Restriction endonuclease minibinder: mutation notes

Target, a bacterial restriction endonuclease: MRLVNVRHLLHRGTFASSVEATRIDTDIQNGIQRVCWPAGSGSFTLLNTPDGNGVKPIKNDFIAHLQEQGWQVEQRMRIASRIRPGKVDAVHRLQDGRHFAVEWETGNISSSHRALNKMAVGLLDGCLAGGALVLPSRQMYTYLTDRTGNYSEIEPYFPMWESLVVEGVLSVYVVEYDALSSTAPAIPKGTDGRALR
Binder, starting design: MNLEEKIKELEKAFEKMKKFADEEEKEDIEKAIKLLKKLEKVKDKKEKKKILKEFFEIVNGIDFSGNPEGFSEKAFEVLFFLIKLRQNL

The predicted pose of the binder on its target:
């Protein structure tokens, strides 16, 4: 899978310029490059049918890569929450005991807003040193389940998060297919019915 | 839009979401709504900040991603406005 853009909505303070932050970015970028379809093909190739591919399985190689790099994956973590720990795709624990959280978009535009707001509160409360959201480009979205959250839908709202005065990192990684094919297998969708993603 | 109108928009979004929530999530949503109503009535800056801290400690534990009728982009913009309000108090 290709990384086509990185947007740093927040990038301030000593962690942001640290070697540890650079290593986290390298792990994320290498994790993105590892994502392939079909499995083991070494490339991310989508069936060229509009709305033709599911979304939830796409992150599997990325999560596996981060786990191999020592990240905690698919963990329940309290990000500025006292009621219930929420599920987080991957977390890296910093030397100072703060965390870096990563979420891969599998929902709609509201899920993207939720992820960025949750991470922003985590930065303000001091439990996160940083967070990242990974989401498809508009071009990639064309071939995914309808209403999948994508870069073109969320980008107009970036000035909101950019307006925060807080130390730490909040970044958006934009991903895209390596190729389209009329003969590639479709990525499986979830359960039957109209609620599938 | 003024603060009262923003809070009403957010309360409306939570009420819709509550209809599709499980018992634990419904209780959390009800607590969030109660704190929003309290926020409307309180004028003291220190008390507003305390209410908003408690509100986000609940809201950050709620999963909105599985509820297609729960939360609009407008409701998330109001949540962000409350993040900014808390920071500036």
């Amino acid at each position: 899978m290709r990384l086509v853009n990185v947007r740093h909505l927040l990038h301030r303070g000593t962690f942001a310029s640290s070697v540890e932050a650079t290593r986290i970015d390298t792990d994320i970028q290498n994790g993105i490059q590892r994502v392939c379809w079909p499995a083991g093909s070494g490339s991310f190739t989508l069936l060229n049918t509009p709305d033709g591919n599911g979304v939830k399985p796409i992150k599997n190689d990325f999560i596996a890569h981060l786990q191999e790099q020592g990240w905690q994956v698919e963990q329940r973590m309290r990000i500025a929450s006292r009621i219930r720990p929420g599920k987080v795709d991957a977390v890296h624990r910093l030397q100072d005991g703060r965390h870096f959280a990563v979420e891969w978009e599998t929902g709609n535009i509201s899920s993207s807003h939720r992820a960025l707001n949750k991470m922003a509160v985590g930065l303000l409360d001091g439990c996160l040193a940083g967070g990242a959201l990974v989401l498809p480009s508009r071009q990639m979205y064309t071939y995914l389940t309808d209403r999948t959250g994508n870069y073109s839908e969320i980008e107009p709202y970036f000035p909101m998060w950019e307006s925060l005065v807080v130390e730490g990192v909040l970044s958006v990684y934009v991903v895209e297919y390596d190729a389209l094919s009329s003969t590639a297998p479709a990525i499986p969708k979830g359960t039957d019915g109209r609620a599938l993603r | 839009m003024n603060l009262e109108e923003k809070i009403k928009e957010l309360e409306k979004a939570f009420e819709k979401m509550k209809k599709f929530a499980d018992e634990e999530e419904k209780e959390d949503i009800e607590k969030a709504i109660k704190l929003l109503k309290k926020l409307e009535k309180v004028k003291d800056k220190k008390e507003k900040k305390k209410i908003l801290k408690e509100f986000f400690e609940i809201v950050n534990g709620i999963d909105f991603s599985g509820n297609p009728e729960g939360f609009s982009e407008k409701a998330f913009e109001v949540l962000f406005f409350l993040i900014k309000l808390r920071q500036n108090l």

All structures and binding outcomes on this page are computer predictions taken from a model's view of the interface; none has been measured.

1. The first design carried D28S. D28 sat on helix 2 of the binder, where its acid formed a salt bridge with the target's R84, a loop residue. Relative to the parent sequence, here the starting design, the predicted affinity was neither raised nor lowered, and the parent was kept. S28 lost the salt bridge and only grazed the target's I83. Serine has no charge to offer an arginine, so this salt bridge probably contributed little by itself. The binder's E24 also paired with R84, which may have softened the loss.

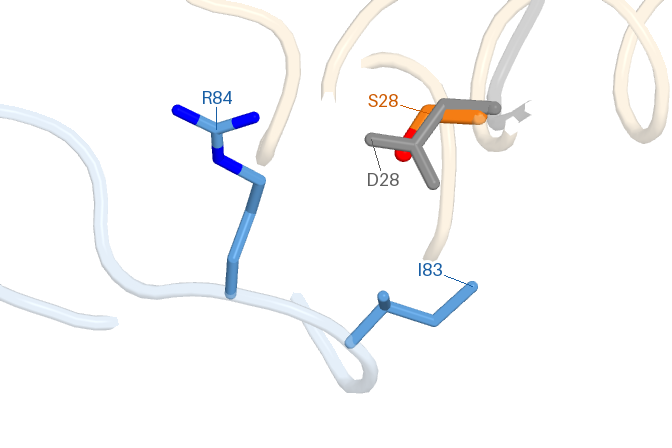
Close-up of D28S, with the old side chain in gray, the new one in orange and the target's I83 and R84 in blue. Only one of the repeated predictions is pictured each time, with dashes for its possible hydrogen bonds; only those that persist from model to model count as bonds in the text.

2. The next design carried F76W. F76, on helix 4 of the binder, lay against S110, H113 and R114 on a target helix, and its backbone hydrogen-bonded to N117. The predicted change in binding was an increase, and F76W became part of the parent sequence. W76 stayed against the same three residues and added a side-chain hydrogen bond to S110, while the backbone bond to N117 was gone. Nearby, the binder's E73 picked up a hydrogen bond to Y157 but left I109, and E77 moved off Y157. A likely reason is that tryptophan offers a larger aromatic surface than phenylalanine, plus an NH that can hydrogen-bond.

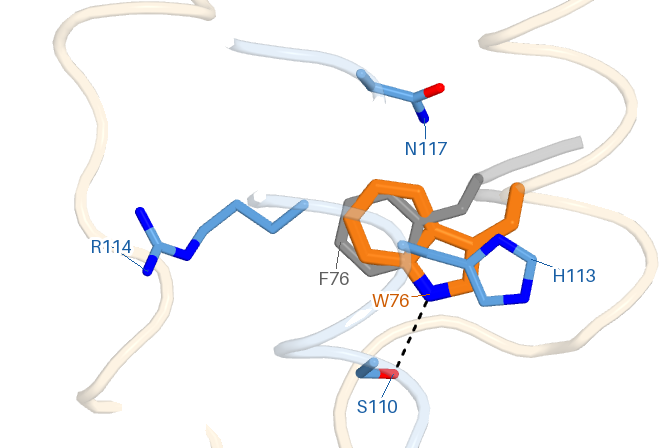
Close-up of F76W with the target's S110, H113, R114 and N117.

3. This design carried N60R. N60, on helix 3 of the binder, reached the backbone of the target's I79 and K118 with side-chain hydrogen bonds and rested against K118 and V121. Under N60R, the predicted affinity moved sharply downward, and the parent sequence stayed as it was. The model could not place R60 reliably against the target, so there were no new contacts to read. One plausible cause is charge and size: arginine is long and positive, and here it would sit close to the positive K118.

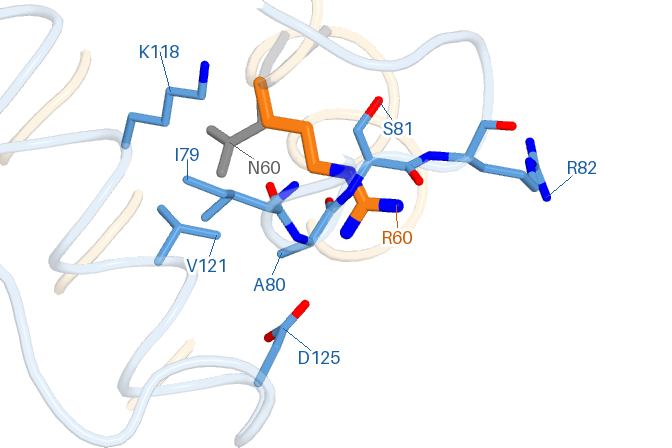
Close-up of N60R, laid onto the earlier design's pose, with the target's I79, A80, S81, R82, K118, V121 and D125.

4. This design carried E57D. E57, on helix 3 of the binder, met the target strand at S81 and R82. Its backbone hydrogen-bonded to S81 and to the backbone of R82, and its side chain lay against R82 and formed a salt bridge with it. Relative to the parent sequence, E57D weakened the predicted association with the target, and it was not carried forward. D57 kept the salt bridge and the bond to S81 but lost the backbone pairing with R82. Elsewhere, the binder's K53 gained a salt bridge with D125, and N60 shifted its hydrogen bond from I79 to A80. Aspartate has the same charge on a shorter side chain, which may have held this edge less well.

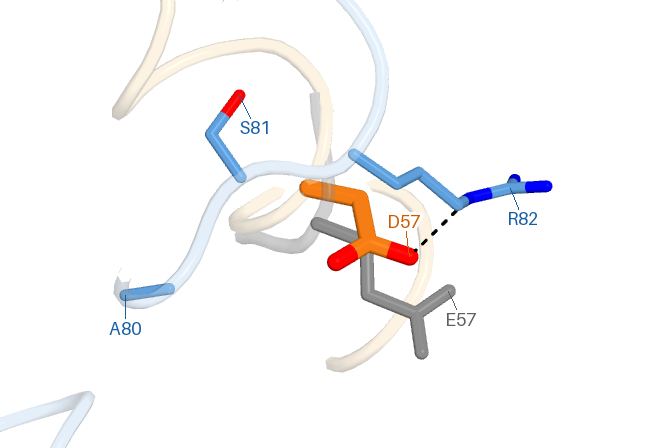
Close-up of E57D with the target's A80, S81 and R82.

5. This design combined F64Y and F80W. F64, in the loop after helix 3 of the binder, lay against the target's R114. F80, on helix 4, sat among M160, W161 and L164. From what the model said, the pair likely diminished binding by a wide margin, and the parent sequence was kept. Y64 touched S110 as well as R114, but W80 kept only M160. The binder's N60 also lost its contacts with I79 and V121, and W76 its hydrogen bond to S110. Tryptophan may have been too bulky for the space F80 had filled, although the two mutations were not tested apart.

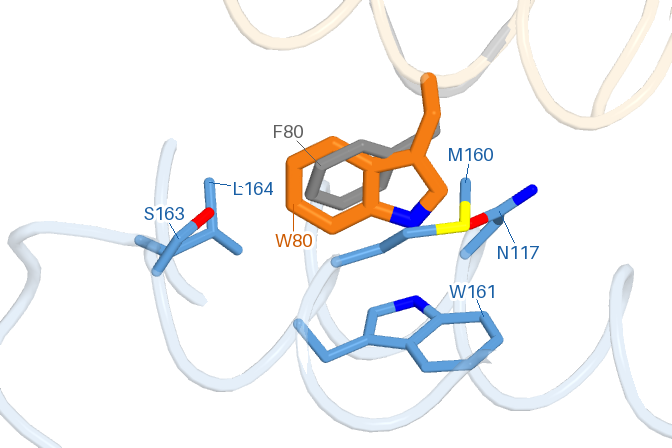
Close-up of F80W with the target's N117, M160, W161, S163 and L164.

6. This design carried N60F. In the parent sequence, N60 still made its side-chain hydrogen bonds to the backbone of the target's I79 and K118 and lay against K118 and V121. N60F yielded a binder predicted to grip the target more firmly than the parent, and it was carried forward. F60 spread over A80, N117, K118 and V121, and its backbone hydrogen-bonded to R114. The binder's E73 and E77 regained I109 and Y157, while F56 lost V121, I58 lost I83 and E57 lost its backbone pairing with R82. The gain probably came from trading a small polar side chain for a large aromatic one that covers more of this surface.

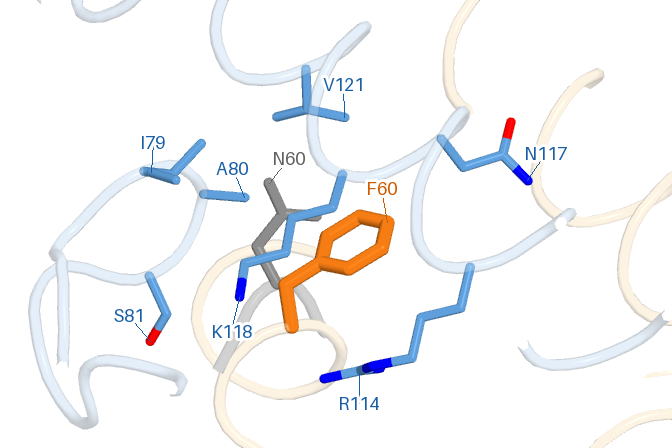
Close-up of N60F with the target's I79, A80, S81, R114, N117, K118 and V121.

7. This design combined E25K and R86I. E25, on helix 2 of the binder, only grazed the target's R84, while R86, on helix 4, formed a salt bridge with D125. Taken together, the two mutations were predicted to lower the affinity strongly, so the parent sequence stayed in place. Neither K25 nor I86 held a steady contact with the target, and E73 came away from I109. Charge is the likely theme: lysine puts a positive group near an arginine, and isoleucine cannot pair with D125. The design does not show which mutation cost more.

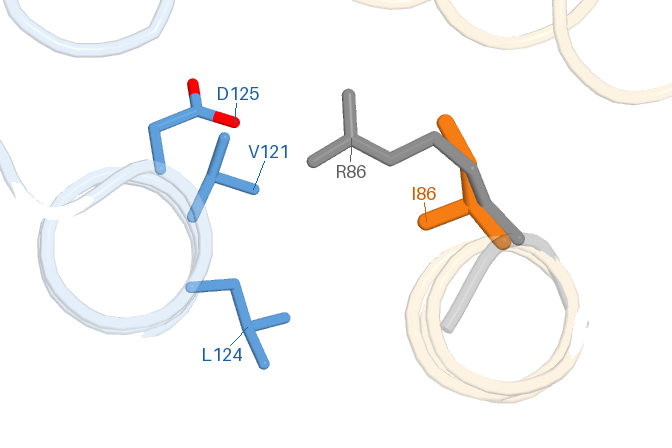
Close-up of R86I with the target's V121, L124 and D125.

8. This design combined E25D and E57D. E25 again only grazed R84. E57 bonded to S81 through its backbone, lay against S81 and R82, and used its side chain for a salt bridge with R82 and a hydrogen bond to that residue's backbone. The predicted change in binding was none to speak of, and the parent sequence was kept. D25 made no steady contact and D57 merely brushed R84. F64 gained S110, while E73 and E77 lost I109 and Y157. The contacts do not explain why so many losses cost so little. The penalty seen for E57D alone, on an earlier parent, did not recur here.

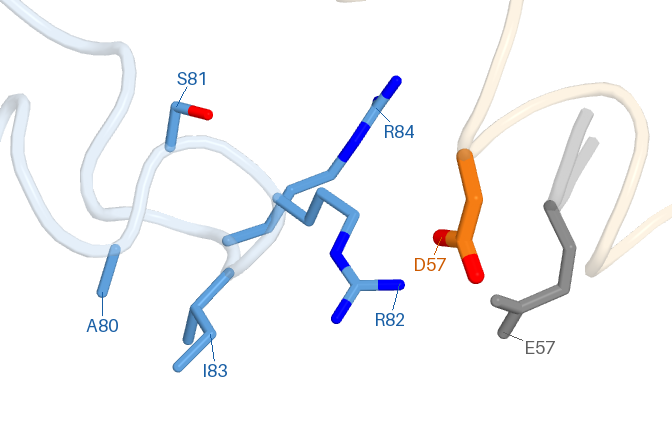
Close-up of E57D with the target's A80, S81, R82, I83 and R84.

9. This design carried F80L. F80, on helix 4 of the binder, sat against the target's M160, W161 and L164. Under F80L, the predicted affinity moved far downward, and the mutation was dropped. The model gave no dependable placement for L80, so its contacts cannot be described. Leucine is apolar too, but it is smaller and has no ring, which suggests that apolar character alone was not enough at this position.

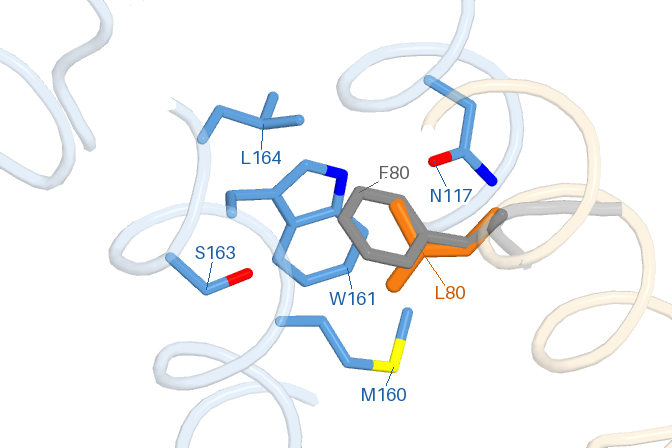
Close-up of F80L, laid onto the earlier design's pose, with the target's N117, M160, W161, S163 and L164.

10. This design combined E57P, F60Q, F71S and F80V. In the parent sequence, E57 held S81 and R82, F60 covered A80, N117, K118 and V121 and bonded to R114 through its backbone, and F80 sat against M160, W161 and L164. F71, in the loop before helix 4, hydrogen-bonded to S110 through its backbone. Relative to the parent, the set greatly weakened the predicted association with the target, and none of it was kept. None of the four new residues could be placed with any certainty. Three aromatic rings were removed at once, which is probably a large loss of apolar contact, but the share of each mutation is unknown.

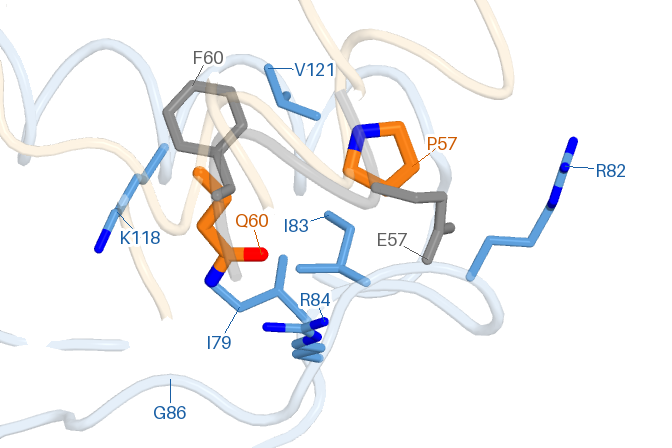
Close-up of F60Q and E57P with the target's I79, R82, I83, R84, G86, K118 and V121.

11. This design combined F20L and F60D. F20, on helix 1 of the binder, had no steady contact with the target, while F60 covered A80, N117, K118 and V121 and bonded to R114 through its backbone. From what the model said, this pair likely diminished binding severely, and the parent sequence stayed. L20 still touched nothing. D60 formed a salt bridge with K118 and a side-chain hydrogen bond to the backbone of S81, and it lay against A80, S81 and K118. E73 and E77 lost their contacts with I109 and Y157. The new polar contacts apparently did not make up for the lost aromatic surface, although F20L was not tested alone.

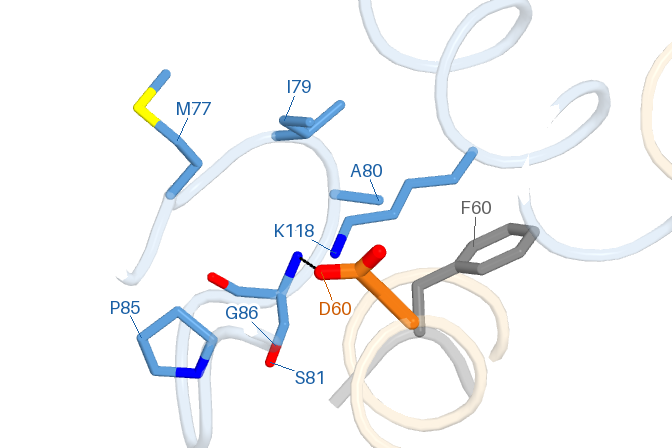
Close-up of F60D with the target's M77, I79, A80, S81, P85, G86 and K118.

12. This design combined K31E and E73S. K31, on helix 2 of the binder, made no steady contact with the target. E73, on helix 4, lay against I109 and Y157 and hydrogen-bonded to Y157. The result was a binder predicted to grip the target more firmly than the parent, and both mutations were carried forward. E31 still touched nothing. S73 kept its place beside Y157 and both touched and hydrogen-bonded to H113. The small polar side chain of serine may suit this spot, but K31E came with it and the gain cannot be divided.

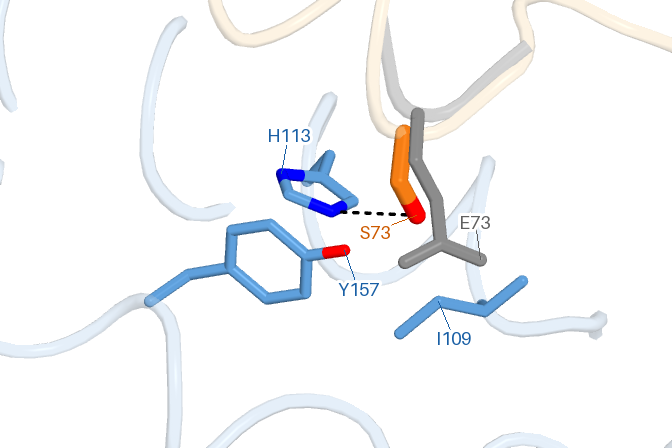
Close-up of E73S with the target's I109, H113 and Y157.

13. This design combined E24L, E25D, E57L and K84D. On helix 2 of the binder, E24 formed a salt bridge with R84 and E25 one with R194. E57 touched S81 and bonded to it through its backbone, and K84, on helix 4, hydrogen-bonded to S163. The set was predicted to lower the affinity by a large amount, and the parent sequence was retained. None of the four replacements had a trustworthy position in the model. Two acids near target arginines became uncharged leucines, and a lysine became an acid. Those charge changes may account for much of the loss, but the design cannot separate them.

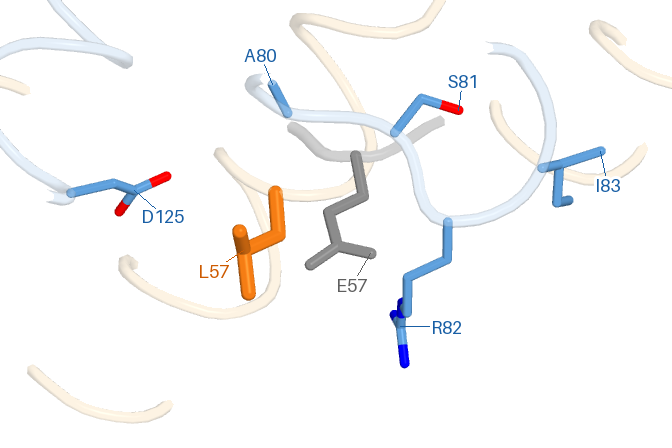
Close-up of E57L with the target's A80, S81, R82, I83 and D125.

14. This design combined F14L, G61N, G66E and R86Y. F14, on helix 1 of the binder, had no steady contact with the target. G61, on helix 3, grazed S81, R84 and R114, and G66, in the loop that follows, grazed R194. R86, on helix 4, formed a salt bridge with D125. The predicted change in binding was an increase, and all four mutations entered the parent sequence. L14 still touched nothing. N61 hydrogen-bonded to S81 and to the backbone of R84. E66 formed a salt bridge with K56, lay against G193 and R194, and hydrogen-bonded around R194 and A195. Y86 kept D125 through a hydrogen bond and direct contact. F56 regained V121 and F64 gained N108 and S110, while S73 lost H113 and V59 its bond to R114. Side chains where glycine had none probably helped, but no single mutation can be credited.

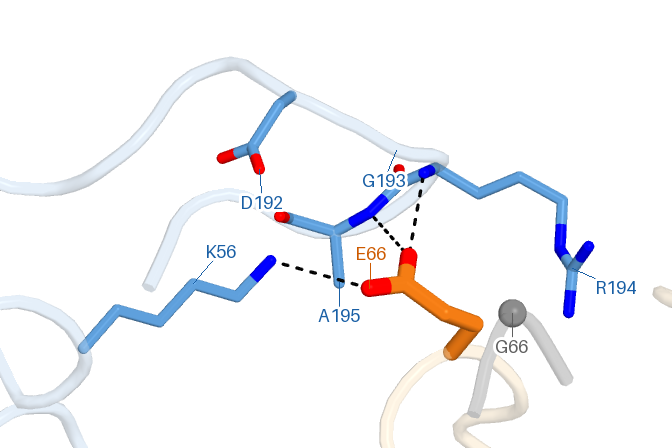
Close-up of G66E with the target's K56, D192, G193, R194 and A195.

15. This design carried F56Q. F56, on helix 3 of the binder, lay against the target's V121. Under F56Q, the predicted affinity moved far downward, and the parent sequence was kept. Q56 hydrogen-bonded to R82 instead. Around it, F60 gained I83 but lost R114, Y86 reached R82, E57 came off S81, and the salt bridge between the binder's D22 and R194 disappeared. Glutamine is polar and has no ring, so it was probably a poor substitute for phenylalanine next to a valine.

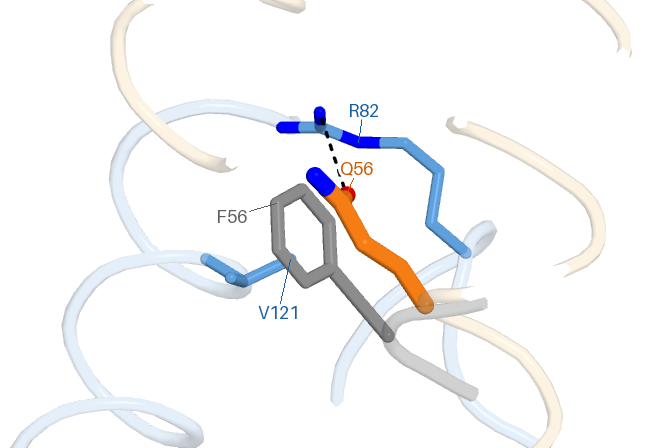
Close-up of F56Q with the target's R82 and V121.

16. This design carried F80Y. F80 was still seated against the target's M160, W161 and L164. Relative to the parent sequence, F80Y weakened the predicted association with the target, and it was not adopted. Y80 hydrogen-bonded to H113 and touched H113, N117, M160 and W161, but no longer L164. The binder's N61 gained K118 and Y86 gained L124, while E66 lost its salt bridge with K56 and some of its bonds around R194 and A195. The added hydroxyl probably suits this largely apolar site less well than a plain ring.

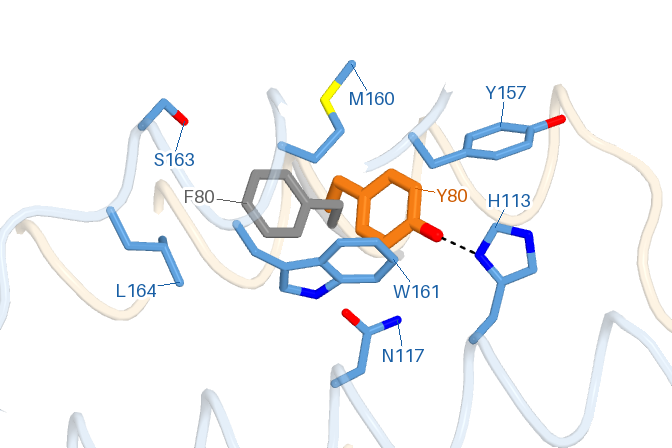
Close-up of F80Y with the target's H113, N117, Y157, M160, W161, S163 and L164.

17. This design carried F20Y. In the parent sequence, F20, on helix 1 of the binder, hydrogen-bonded to the target's R194 through its backbone. From what the model said, F20Y likely had no real effect on binding, and the parent sequence stood. Y20 made no steady contact with the target, and E66 lost its contact with G193 and its hydrogen bonds to R194. The contacts do not explain why these losses left the prediction level.

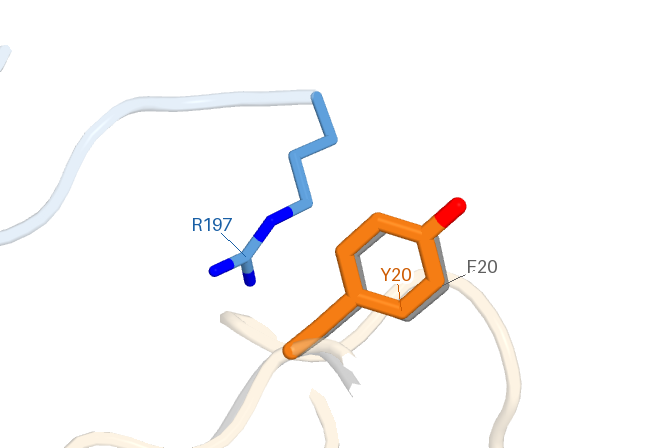
Close-up of F20Y with the target's R197.

18. This design combined D22N and K84R. D22, in the loop before helix 2 of the binder, formed a salt bridge with the target's R194. K84, on helix 4, hydrogen-bonded to S163 and lay against L164. The resulting binder was predicted to grip the target just as firmly as the parent, which was kept. N22 only skimmed R194, R84 of the binder kept the bond to S163 but not the contact with L164, and S73 gained a hydrogen bond to Y157. Arginine keeps lysine's positive charge, which may be why position 84 tolerated the swap.

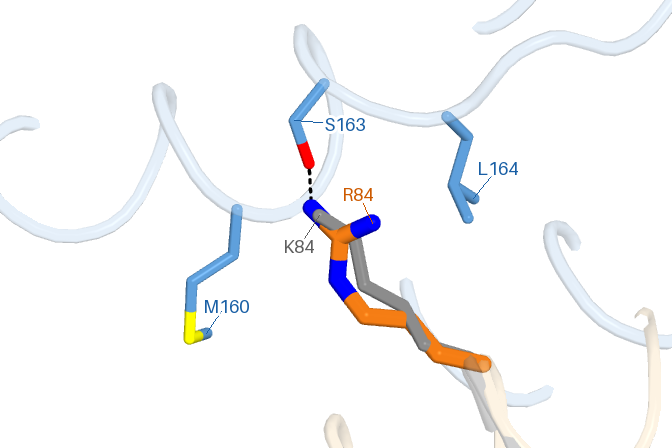
Close-up of K84R with the target's M160, S163 and L164.

The best design overall was the one from paragraph 14. It carries F14L, K31E, N60F, G61N, G66E, E73S, F76W and R86Y, and its predicted binding is far better than that of the starting design.

Binder, best design: MNLEEKIKELEKALEKMKKFADEEEKEDIEEAIKLLKKLEKVKDKKEKKKILKEFFEIVFNIDFSENPEGFSSKAWEVLFFLIKLYQNL

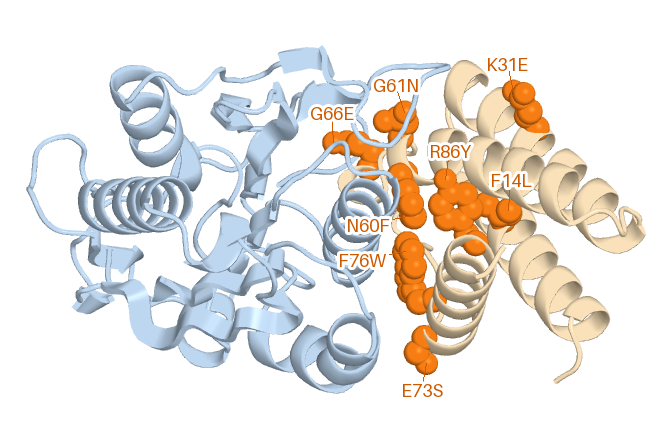
The whole final complex, with the target in pale blue, the binder in pale orange and the side chains that differ from the start as orange spheres.

What the predictions favor for this target is an aromatic core on helices 3 and 4 of the binder. Position 80 wants phenylalanine, against the target's M160, W161 and L164. Leucine and tyrosine each did worse there, as did the sets containing tryptophan or valine. Position 60 also wants phenylalanine, over A80, N117, K118 and V121. It beat asparagine, arginine was far worse, and glutamine and aspartate appeared only in sets that failed badly. Position 56 wants phenylalanine beside V121 rather than glutamine, and position 76 favors tryptophan over phenylalanine against S110, H113 and R114.

Around that core, the target shows many positive charges, including R82, R84, R194 and K56, and acids on the binder suit them. Single salt bridges seem expendable, however, since D28S changed nothing and neither did D22N alongside K84R. Glutamate is the safest choice at position 57: aspartate was worse in one parent and neutral in another, while proline and leucine occurred only in sets that fell sharply. Glutamate at 66, asparagine at 61 and tyrosine at 86 are favored as a group, as is serine at 73 together with K31E, with no proof for any one of them.

The changes to avoid are polar or charged residues in the aromatic core, smaller or bulkier replacements at position 80, and several core changes made at once. More doubtfully, because the evidence comes from combined mutations, it also seems wise not to put a positive charge at position 25 or a negative one at position 84.